Target, a lipocalin/cytosolic fatty-acid binding domain-containing protein from Aureoumbra lagunensis: MSDPSYIIGTWRSVAHDGEMDKFFTERGIPFPIRKILTLMADHGEVIFEIKNNELVETEVGTFKNTVKEGRPLDGTKVPFVAPDGVKGMTYYEFSDGMIKIIEVVTEDDQVIHEFKQEGDKVIRKISNSKSGTFFTITLARK
Starting nanobody, numbered sequentially along its chain: EVQLVESGGGLVQAGGSLRLSCVASGIDVENSLMAWYRQPPGNERDWVATIGGRNAVYADSVKGRFTVSRDNAKNTLYLQMNSLEPEDTATYYCWDYFYNIWGQGTLVTVSS

The two are predicted to dock like this:
């Protein structure tokens, strides 16, 4: 069933695996920040909602939340700004039995998020299309 | 306007202690990724410590001697420096990752 509803809700990050430091290095994140982000990987919280036929991701913070660009469920590409300020396009896709979020800087430079169901958990795989470097975050319902 | 102002620098003897402050305005230190850097005379800025969320990481050269902390009520970042060595002599800067801004720096001189 190609129903995106399995992602809706509030999720905690409970584990991570893979080459997170290498991934962040390739994306231009400075050394001291990569270290702290890796330590924070198992303590994050994210909310996924469907609003106006868009998948909306909210990163939960202590004092304020960060709402990401809504991504139309029909796969329409929308503008986004990467953390380093580079402008690109992002879109939702459902393929291989899972939700995917694609962030495109150029044809050959993409960040691919894949959300695979694993029992009561979701494994978020984040990969750099140019290098193949990836890491995973295990999400548990809150 | 986002602004960072360091203070607490000065002259201290080797083996001594000093506490630096970085008062922030325009941002909340509790929700920031912030760091201390230092620039020894005639050298490049070197990373010292980073704090974000409930976590802190340190350069190997200062581990066990320096502690970074925050006082959210005063919107202030601290660097507690213990067991100071002459090699710790530098101008110390605080830095915010998200806004990519620096304070003016505060000079620490450690005499032997």
């Amino acid at each position: 069933m190609s129903d995106p509803s399995y992602i809706i809700g509030t999720w905690r990050s409970v584990a991570h695996d893979g080459e997170m430091d290498k991934f962040f290095t390739e994306r231009g994140i400075p050394f001291p920040i990569r270290k702290i982000l890796t330590l924070m990987a198992d303590h994050g919280e994210v909310i996924f909602e469907i609003k106006n036929n868009e998948l909306v991701e909210t990163e939960v913070g202590t004092f304020k939340n960060t709402v990401k660009e809504g991504r139309p469920l029909d796969g329409t590409k929308v503008p986004f700004v990467a953390p380093d300020g580079v402008k690109g396009m992002t879109y939702y896709e459902f393929s291989d039995g899972m939700i995917k979020i694609i962030e495109v800087v150029t044809e050959d430079d993409q960040v691919i998020h894949e959300f695979k169901q694993e029992g009561d958990k979701v494994i978020r795989k984040i990969s750099n299309s140019k290098s193949g470097t990836f890491f995973t975050i295990t999400l548990a319902r809150k | 306007e986002v602004q960072l102002v360091e203070s607490g620098g000065g002259l201290v003897q080797a083996g001594g202690s000093l506490r630096l402050s970085c008062v922030a305005s325009g941002i909340d230190v509790e929700n920031s990724l912030m760091a201390w850097y230092r620039q020894p005379p005639g050298n490049e800025r070197d990373w010292v410590a980073t704090i974000g969320g409930r976590n802190a990481v340190y350069a190997d050269s200062v581990k066990g001697r320096f502690t970074v902390s925050r006082d959210n009520a005063k919107n202030t970042l601290y660097l507690q420096m213990n067991s100071l060595e002459p090699e710790d002599t530098a101008t110390y800067y605080c830095w915010d990752y998200f806004y990519n801004i620096w304070g003016q720096g505060t000079l620490v001189t450690v005499s032997s």

Every structure and every binding outcome below was computed by a model, not measured.

## Mutant 1: T50->S / I51->L / Y97->R

This mutant changed two neighboring CDR2 residues, T50->S and I51->L, and one CDR3 residue, Y97->R. It was predicted to bind worse than the baseline, here the starting design, so no edit was kept. In the baseline, T50 rested against the target's helix residue I36, I51 made slight contact with it, and Y97 lay against P30 and I33. The mutant's pose was too uncertain to show what replaced those contacts. One likely problem is arginine's charge, which suits nonpolar P30 and I33 poorly, but the three edits were not separated.

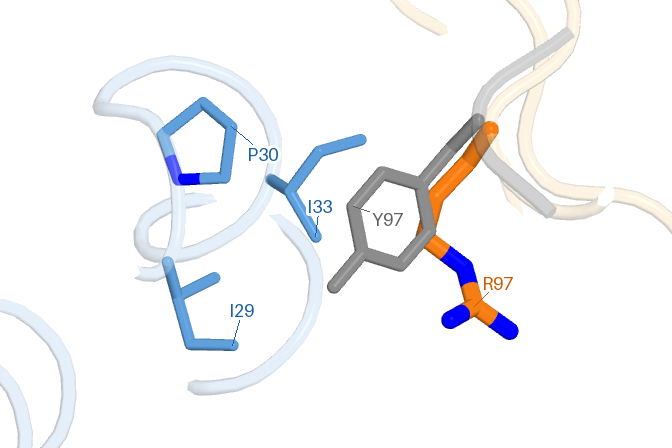
Y97->R near target residues I29, P30 and I33, with the old side chain in gray, the new one in orange and the target in blue. In every panel, a dashed line is a polar contact in that particular model; a bond that most other predictions lack is treated as absent in the text.

## Mutant 2: V57->Y

A single CDR2 edit, V57->Y, replaced a small nonpolar side chain with a large aromatic one. Predicted affinity was lower, and the baseline stayed as it was. V57 had sat against K35 and I36 on the target's helix. No trustworthy pose came back for Y57, so its contacts are unknown. Tyrosine is much bulkier than valine, and the space beside the helix may have been too tight for it.

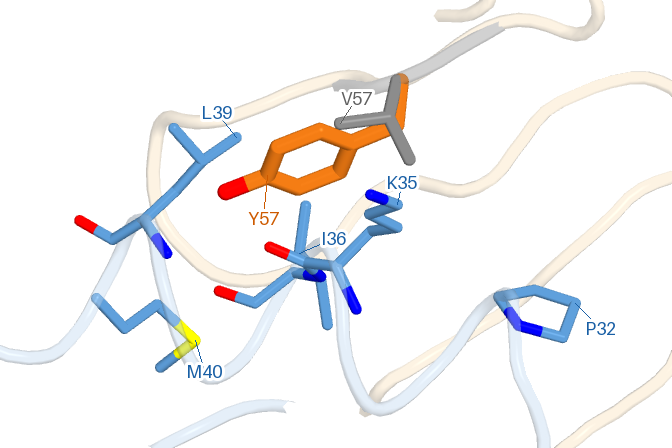
V57->Y laid onto the earlier pose, near target residues P32, K35, I36, L39 and M40.

## Mutant 3: G52->S

Here the edit was G52->S in CDR2, which gave a bare glycine a small polar side chain. The mutant was inferior to the baseline by the score and was set aside. G52 had only light contact with the target's I36 and M40, and the model could not place S52 reliably. Even a small side chain takes up room that glycine leaves free, which may have disturbed the close approach to these two helix residues.

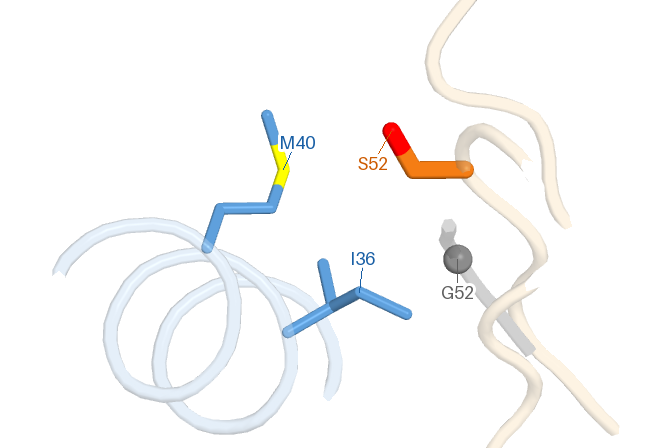
G52->S near target residues I36 and M40.

## Mutant 4: N31->M / V57->D / W95->Y

One edit fell in each CDR: N31->M in CDR1, V57->D in CDR2 and W95->Y in CDR3. Together they were predicted to weaken binding, and the baseline was retained. N31 had touched the target's T62 and F63, V57 had covered K35 and I36, and W95 had lain against I33. None of the replacements could be placed with confidence. Aspartate might have been expected to attract positively charged K35, but its charge is a poor match for nonpolar I36. How much each edit contributed is unknown.

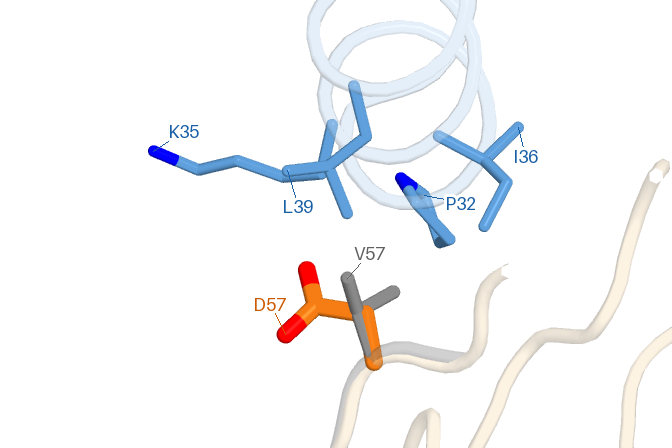
V57->D laid onto the earlier pose, near target residues P32, K35, I36 and L39.

## Mutant 5: E30->R / L33->F / Y97->W

E30->R and L33->F altered CDR1, while Y97->W altered CDR3. The modelled interaction got weaker, so the baseline did not change. E30 had made slight contact with the target's T62, L33 had nestled against I33 and I36, and Y97 had covered P30 and I33. The new arrangement was not resolved reliably. Both aromatic replacements are larger than the residues they displaced, so crowding is a reasonable guess, though the charge reversal at position 30 could also have mattered.

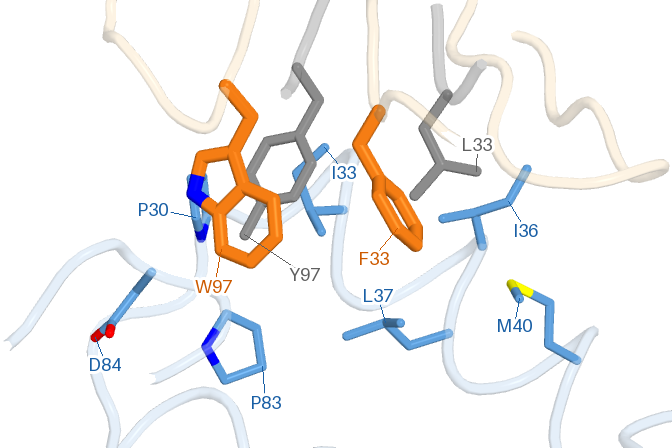
L33->F and Y97->W near target residues P30, I33, I36, L37, M40, P83 and D84.

## Mutant 6: N31->D / G52->P / Y97->L

This mutant combined N31->D in CDR1, G52->P in CDR2 and Y97->L in CDR3. It was predicted to bind worse, and all three edits were dropped. The baseline's N31 met the target's T62 and F63, G52 lightly touched I36 and M40, and Y97 sat on P30 and I33. The model offered no dependable view of the new contacts. Leucine is nonpolar like its neighbors but lacks tyrosine's ring, which may be part of the loss; the other two edits cannot be excluded.

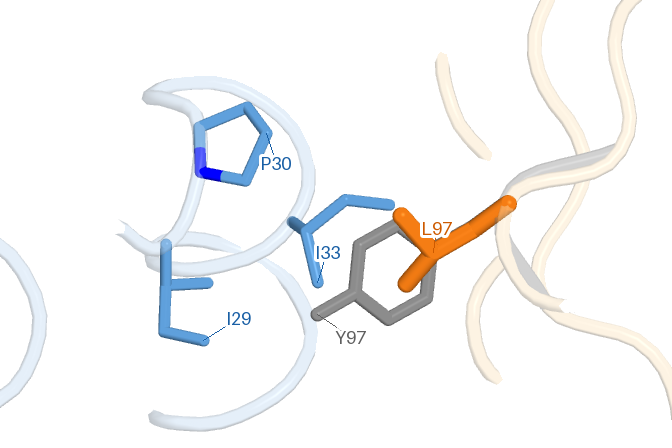
Y97->L laid onto the earlier pose, near target residues I29, P30 and I33.

## Mutant 7: G52->I

G52->I put a branched, nonpolar side chain on the CDR2 glycine. By the score, the mutant was inferior, and G52 remained in the baseline. That glycine lay close to the target's I36 and M40, both nonpolar, so isoleucine matched them in polarity. The pose was again unreliable. Since a matching polarity did not help, the added bulk is the likelier difficulty.

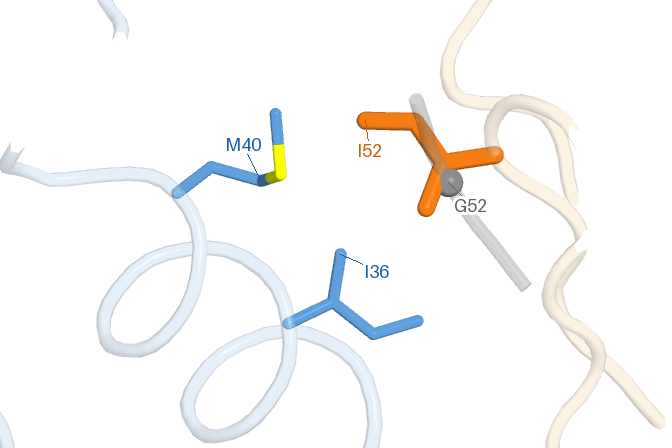
G52->I near target residues I36 and M40.

## Mutant 8: F98->R

The edit F98->R, in CDR3, exchanged a nonpolar aromatic side chain for a long, positively charged one. Predicted affinity was higher, and R98 became part of the new baseline. Neither F98 nor R98 held a steady contact with the target. The changes appeared elsewhere: E30's side chain gained a hydrogen bond to the backbone of the target's F63, while N31 lost its contact with F63. These contacts do not fully explain the gain, since nothing links them directly to position 98.

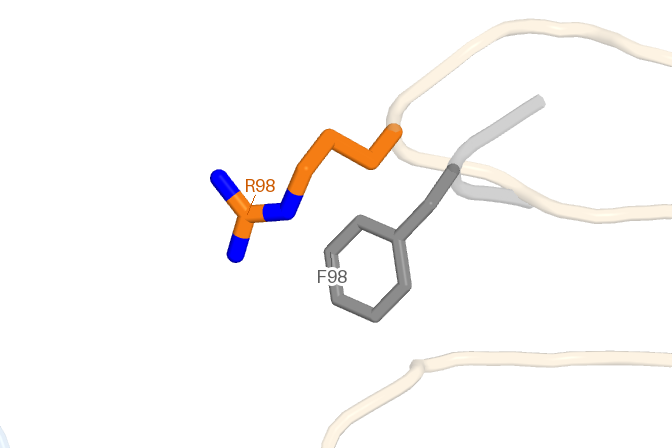
F98->R, with no target residue close enough to be drawn.

## Mutant 9: V57->K

V57->K placed a long, positively charged side chain in CDR2. The mutant was predicted to bind much worse than the new baseline, and V57 was kept. Valine had been lying against the target's K35, I36 and L39. No pose for K57 was dependable enough to read. Lysine would bring a positive charge toward K35, which is also positive, so repulsion is a plausible cause.

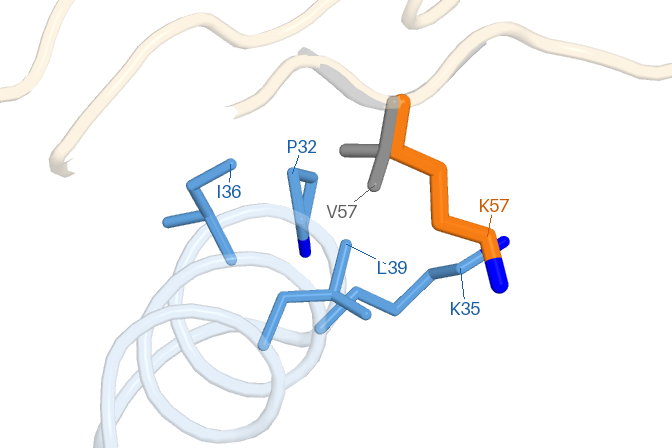
V57->K laid onto the earlier pose, near target residues P32, K35, I36 and L39.

## Mutant 10: G52->L / A56->L / Y97->K

Two CDR2 edits, G52->L and A56->L, were joined by Y97->K in CDR3. The modelled interaction became far weaker, and none of the three was carried forward. In the baseline, G52 and A56 only grazed the target's helix, at I36 and M40 and at I36 and L39 respectively, while Y97 covered I29, P30 and I33. The mutant's contacts could not be determined. Lysine's charge is poorly suited to that nonpolar patch, although the bulk added in CDR2 may have done as much harm.

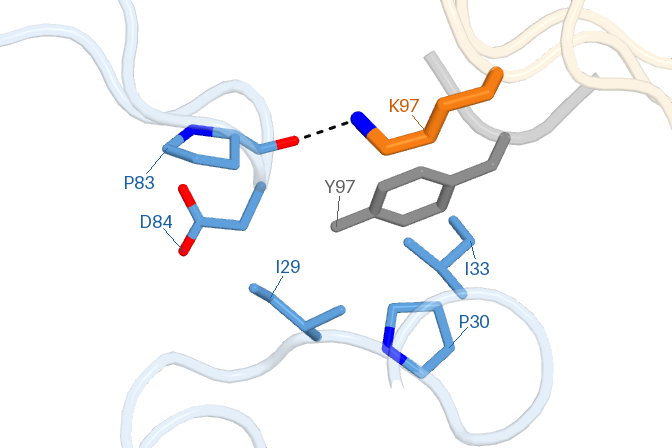
Y97->K near target residues I29, P30, I33, P83 and D84.

## Mutant 11: T50->A / Y58->L / Y97->G

T50->A and Y58->L changed CDR2, and Y97->G changed CDR3. This combination was predicted to weaken binding greatly, so the baseline stood. T50 had rested on the target's I36, and Y97 on I29, P30 and I33; Y58 had no steady target contact. The mutant gave no reliable pose. Glycine has no side chain to cover the nonpolar residues Y97 had reached, which probably contributed, but the edits were tested only together.

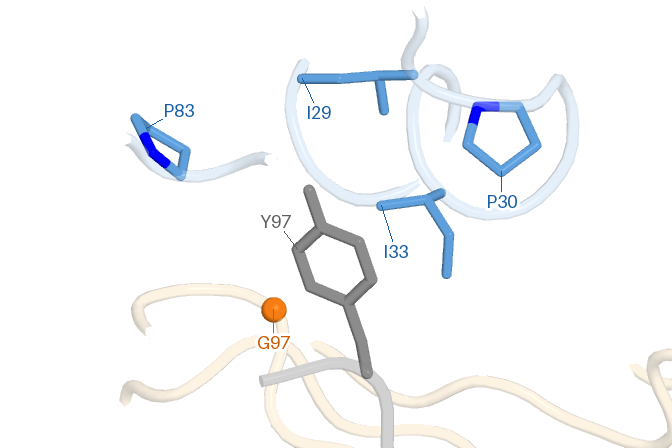
Y97->G near target residues I29, P30, I33 and P83.

## Mutant 12: L33->Y

In CDR1, the single edit L33->Y replaced a nonpolar side chain with an aromatic one carrying a hydroxyl group. The mutant was predicted to bind worse, and L33 stayed. This time the pose was readable. L33 had touched the target's I33 and L37; Y33 touched I33 and I36 instead. The side-chain hydrogen bond from E30 to the backbone of F63 disappeared. Tyrosine therefore found nonpolar partners of its own, and the lost hydrogen bond may explain the lower score.

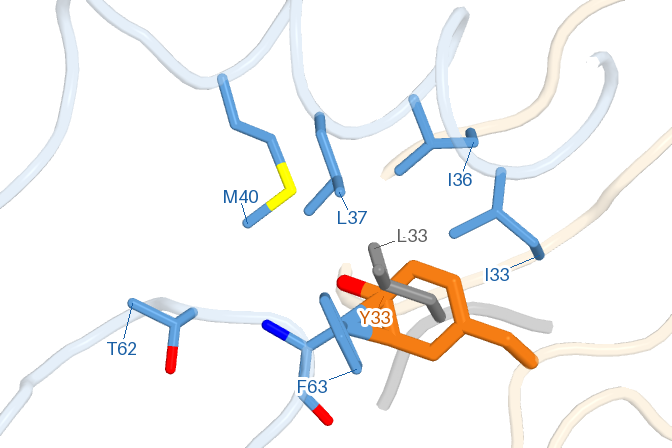
L33->Y near target residues I33, I36, L37, M40, T62 and F63.

## Mutant 13: E30->G / L33->D / G53->Y

The edits were E30->G and L33->D in CDR1, with G53->Y in CDR2. Predicted affinity was far lower, and the baseline was left alone. E30 had contacted the target's F63 and hydrogen-bonded to its backbone, L33 had lain against I33 and L37, and G53 had approached M40. None of the new contacts could be modelled with confidence. Aspartate's negative charge is a poor partner for I33 and L37, a likely source of trouble, though not one isolated here.

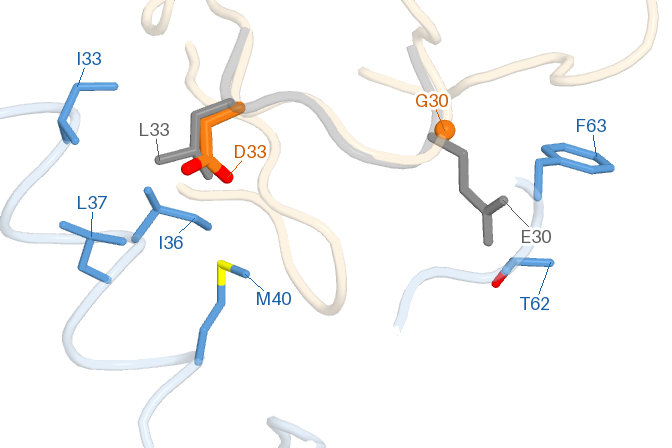
L33->D and E30->G laid onto the earlier pose, near target residues I33, I36, L37, M40, T62 and F63.

## Mutant 14: L33->Y / R54->G / N55->I

L33->Y returned in CDR1, now accompanied by R54->G and N55->I in CDR2. The mutant was predicted to bind far better, and all three edits entered the baseline. Y33 reached the target's I33, I36 and P83. G54 formed backbone-to-backbone hydrogen bonds with T62 and F63, where R54 had held no steady contact. I55 moved onto M40, whereas N55 had touched I36 and L39.

Around them, E30 exchanged its side-chain contacts with F63 for a backbone hydrogen bond to K64, N31 also hydrogen-bonded to K64, and Y37 met P32. The added hydrogen bonds plausibly account for much of the gain. L33->Y alone had scored worse, so its value seems to depend on its companions; R54->G and N55->I were not tested separately.

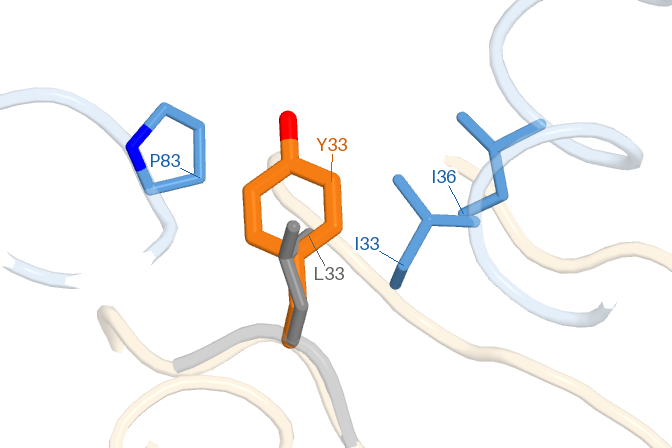
L33->Y, with the old binder laid onto the new pose, near target residues I33, I36 and P83.

## Mutant 15: T50->Q / G53->S / Y97->N

This mutant carried T50->Q and G53->S in CDR2 and Y97->N in CDR3. By the score it was greatly inferior, and the baseline was unchanged. In that baseline, T50's side chain hydrogen-bonded to the backbone of the target's P32, G53 came near K64 and T66, and Y97 spanned P30, I33, P83 and D84. The mutant's pose was not trustworthy. Asparagine is smaller than tyrosine and has no ring, so it probably covered less of that surface, but the three effects remain mixed.

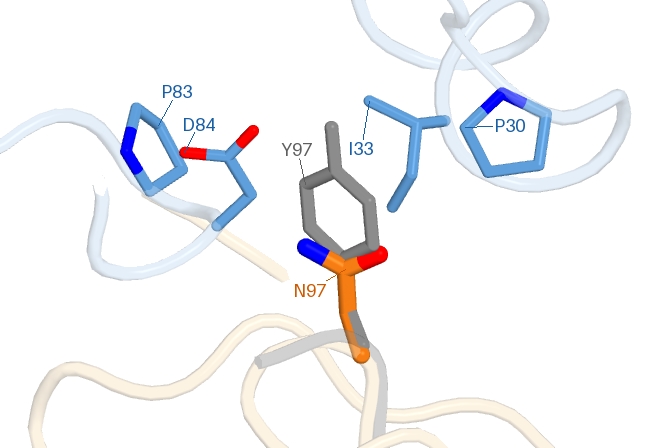
Y97->N laid onto the earlier pose, near target residues P30, I33, P83 and D84.

## Mutant 16: Y97->V

Y97->V, alone in CDR3, traded an aromatic side chain for a small nonpolar one. It was predicted to bind worse, so Y97 was retained. V97 still met the target's P30 and I33 and added P32, but it no longer touched P83 or D84. Nearby, W95 lost I33, while A35 gained P32 and V57 gained L39. Valine's smaller size fits the lost reach toward P83 and D84, and the new contacts evidently did not compensate in the model.

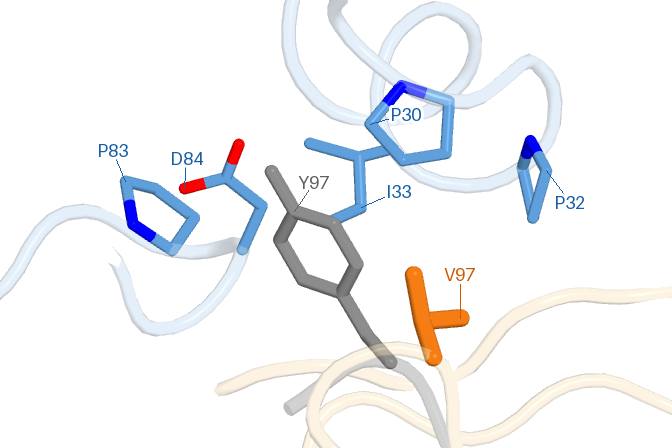
Y97->V near target residues P30, P32, I33, P83 and D84.

## Mutant 17: G54->R / I55->F / V57->I

All three edits lay in CDR2: G54->R, I55->F and V57->I. The modelled interaction was much weaker, and the baseline was kept. R54 contacted the target's T62 and its side chain hydrogen-bonded to the backbone of H43, but G54's backbone hydrogen bonds with T62 and F63 were gone. So were the hydrogen bonds from E30 and N31 to K64, and Y33 exchanged P83 for L37. F55 touched L39, M40 and H43, while I57 kept K35 and I36 and added P32. More nonpolar contact did not offset the lost hydrogen bonds, which are the likeliest reason for the drop.

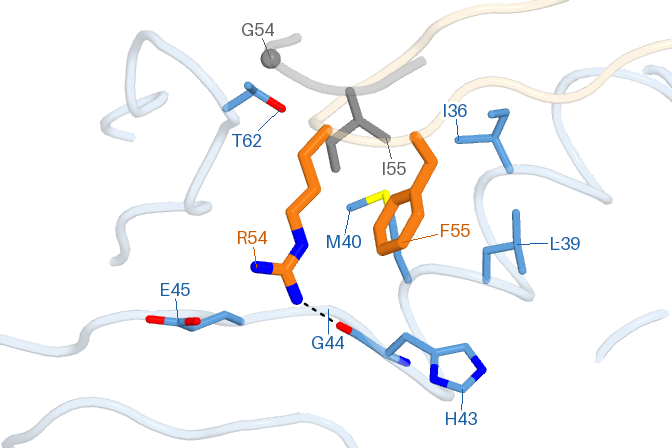
I55->F and G54->R near target residues I36, L39, M40, H43, G44, E45 and T62.

## The best design

The best design was mutant 14, which carried L33->Y, R54->G, N55->I and the earlier F98->R. It was predicted to bind far better than the starting nanobody.

Final nanobody: EVQLVESGGGLVQAGGSLRLSCVASGIDVENSYMAWYRQPPGNERDWVATIGGGIAVYADSVKGRFTVSRDNAKNTLYLQMNSLEPEDTATYYCWDYRYNIWGQGTLVTVSS

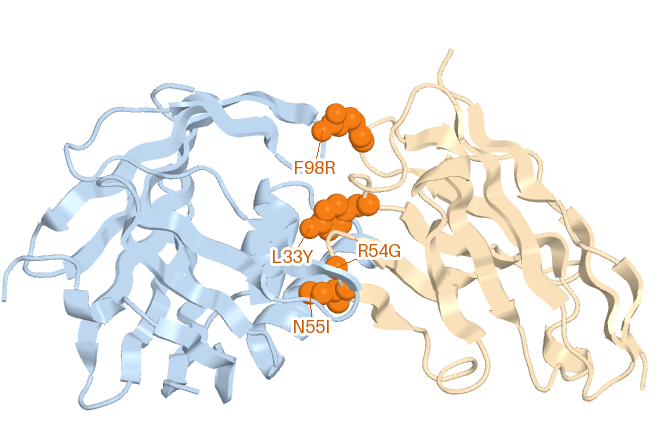
The whole final complex, with the target in pale blue, the binder in pale orange and the side chains that differ from the start as orange spheres.

## What this target favors in a binder

The predictions favor a binder that covers the nonpolar face of the target's helix, around I33, I36 and M40, and also hydrogen-bonds to the neighboring T62 to K64 stretch.

At position 97, they favor tyrosine, which spans P30, I33, P83 and D84. All seven replacements scored worse, though only valine was tested alone. At 57, valine suits K35 and I36; tyrosine and lysine each failed to improve on it alone, and a charge looks especially risky. Glycine is favored at 52, where serine and isoleucine each lowered the score.

Y33, G54 and I55 are best treated as a set, with G54 supplying backbone hydrogen bonds and the other two nonpolar contact. T50 and W95 also appear useful, with T50 bonding to P32's backbone, but their replacements were tried only in combinations. Arginine at 98 is favored, and in the final model it lies near D84 and G85, a plausible match for D84's negative charge.

The predictions advise against bulk at 52, charge against the helix's nonpolar face, and edits that cost the hydrogen bonds to T62, F63 and K64. One feature to watch is the binder's R70, which sits close to the target's K64, like charge facing like.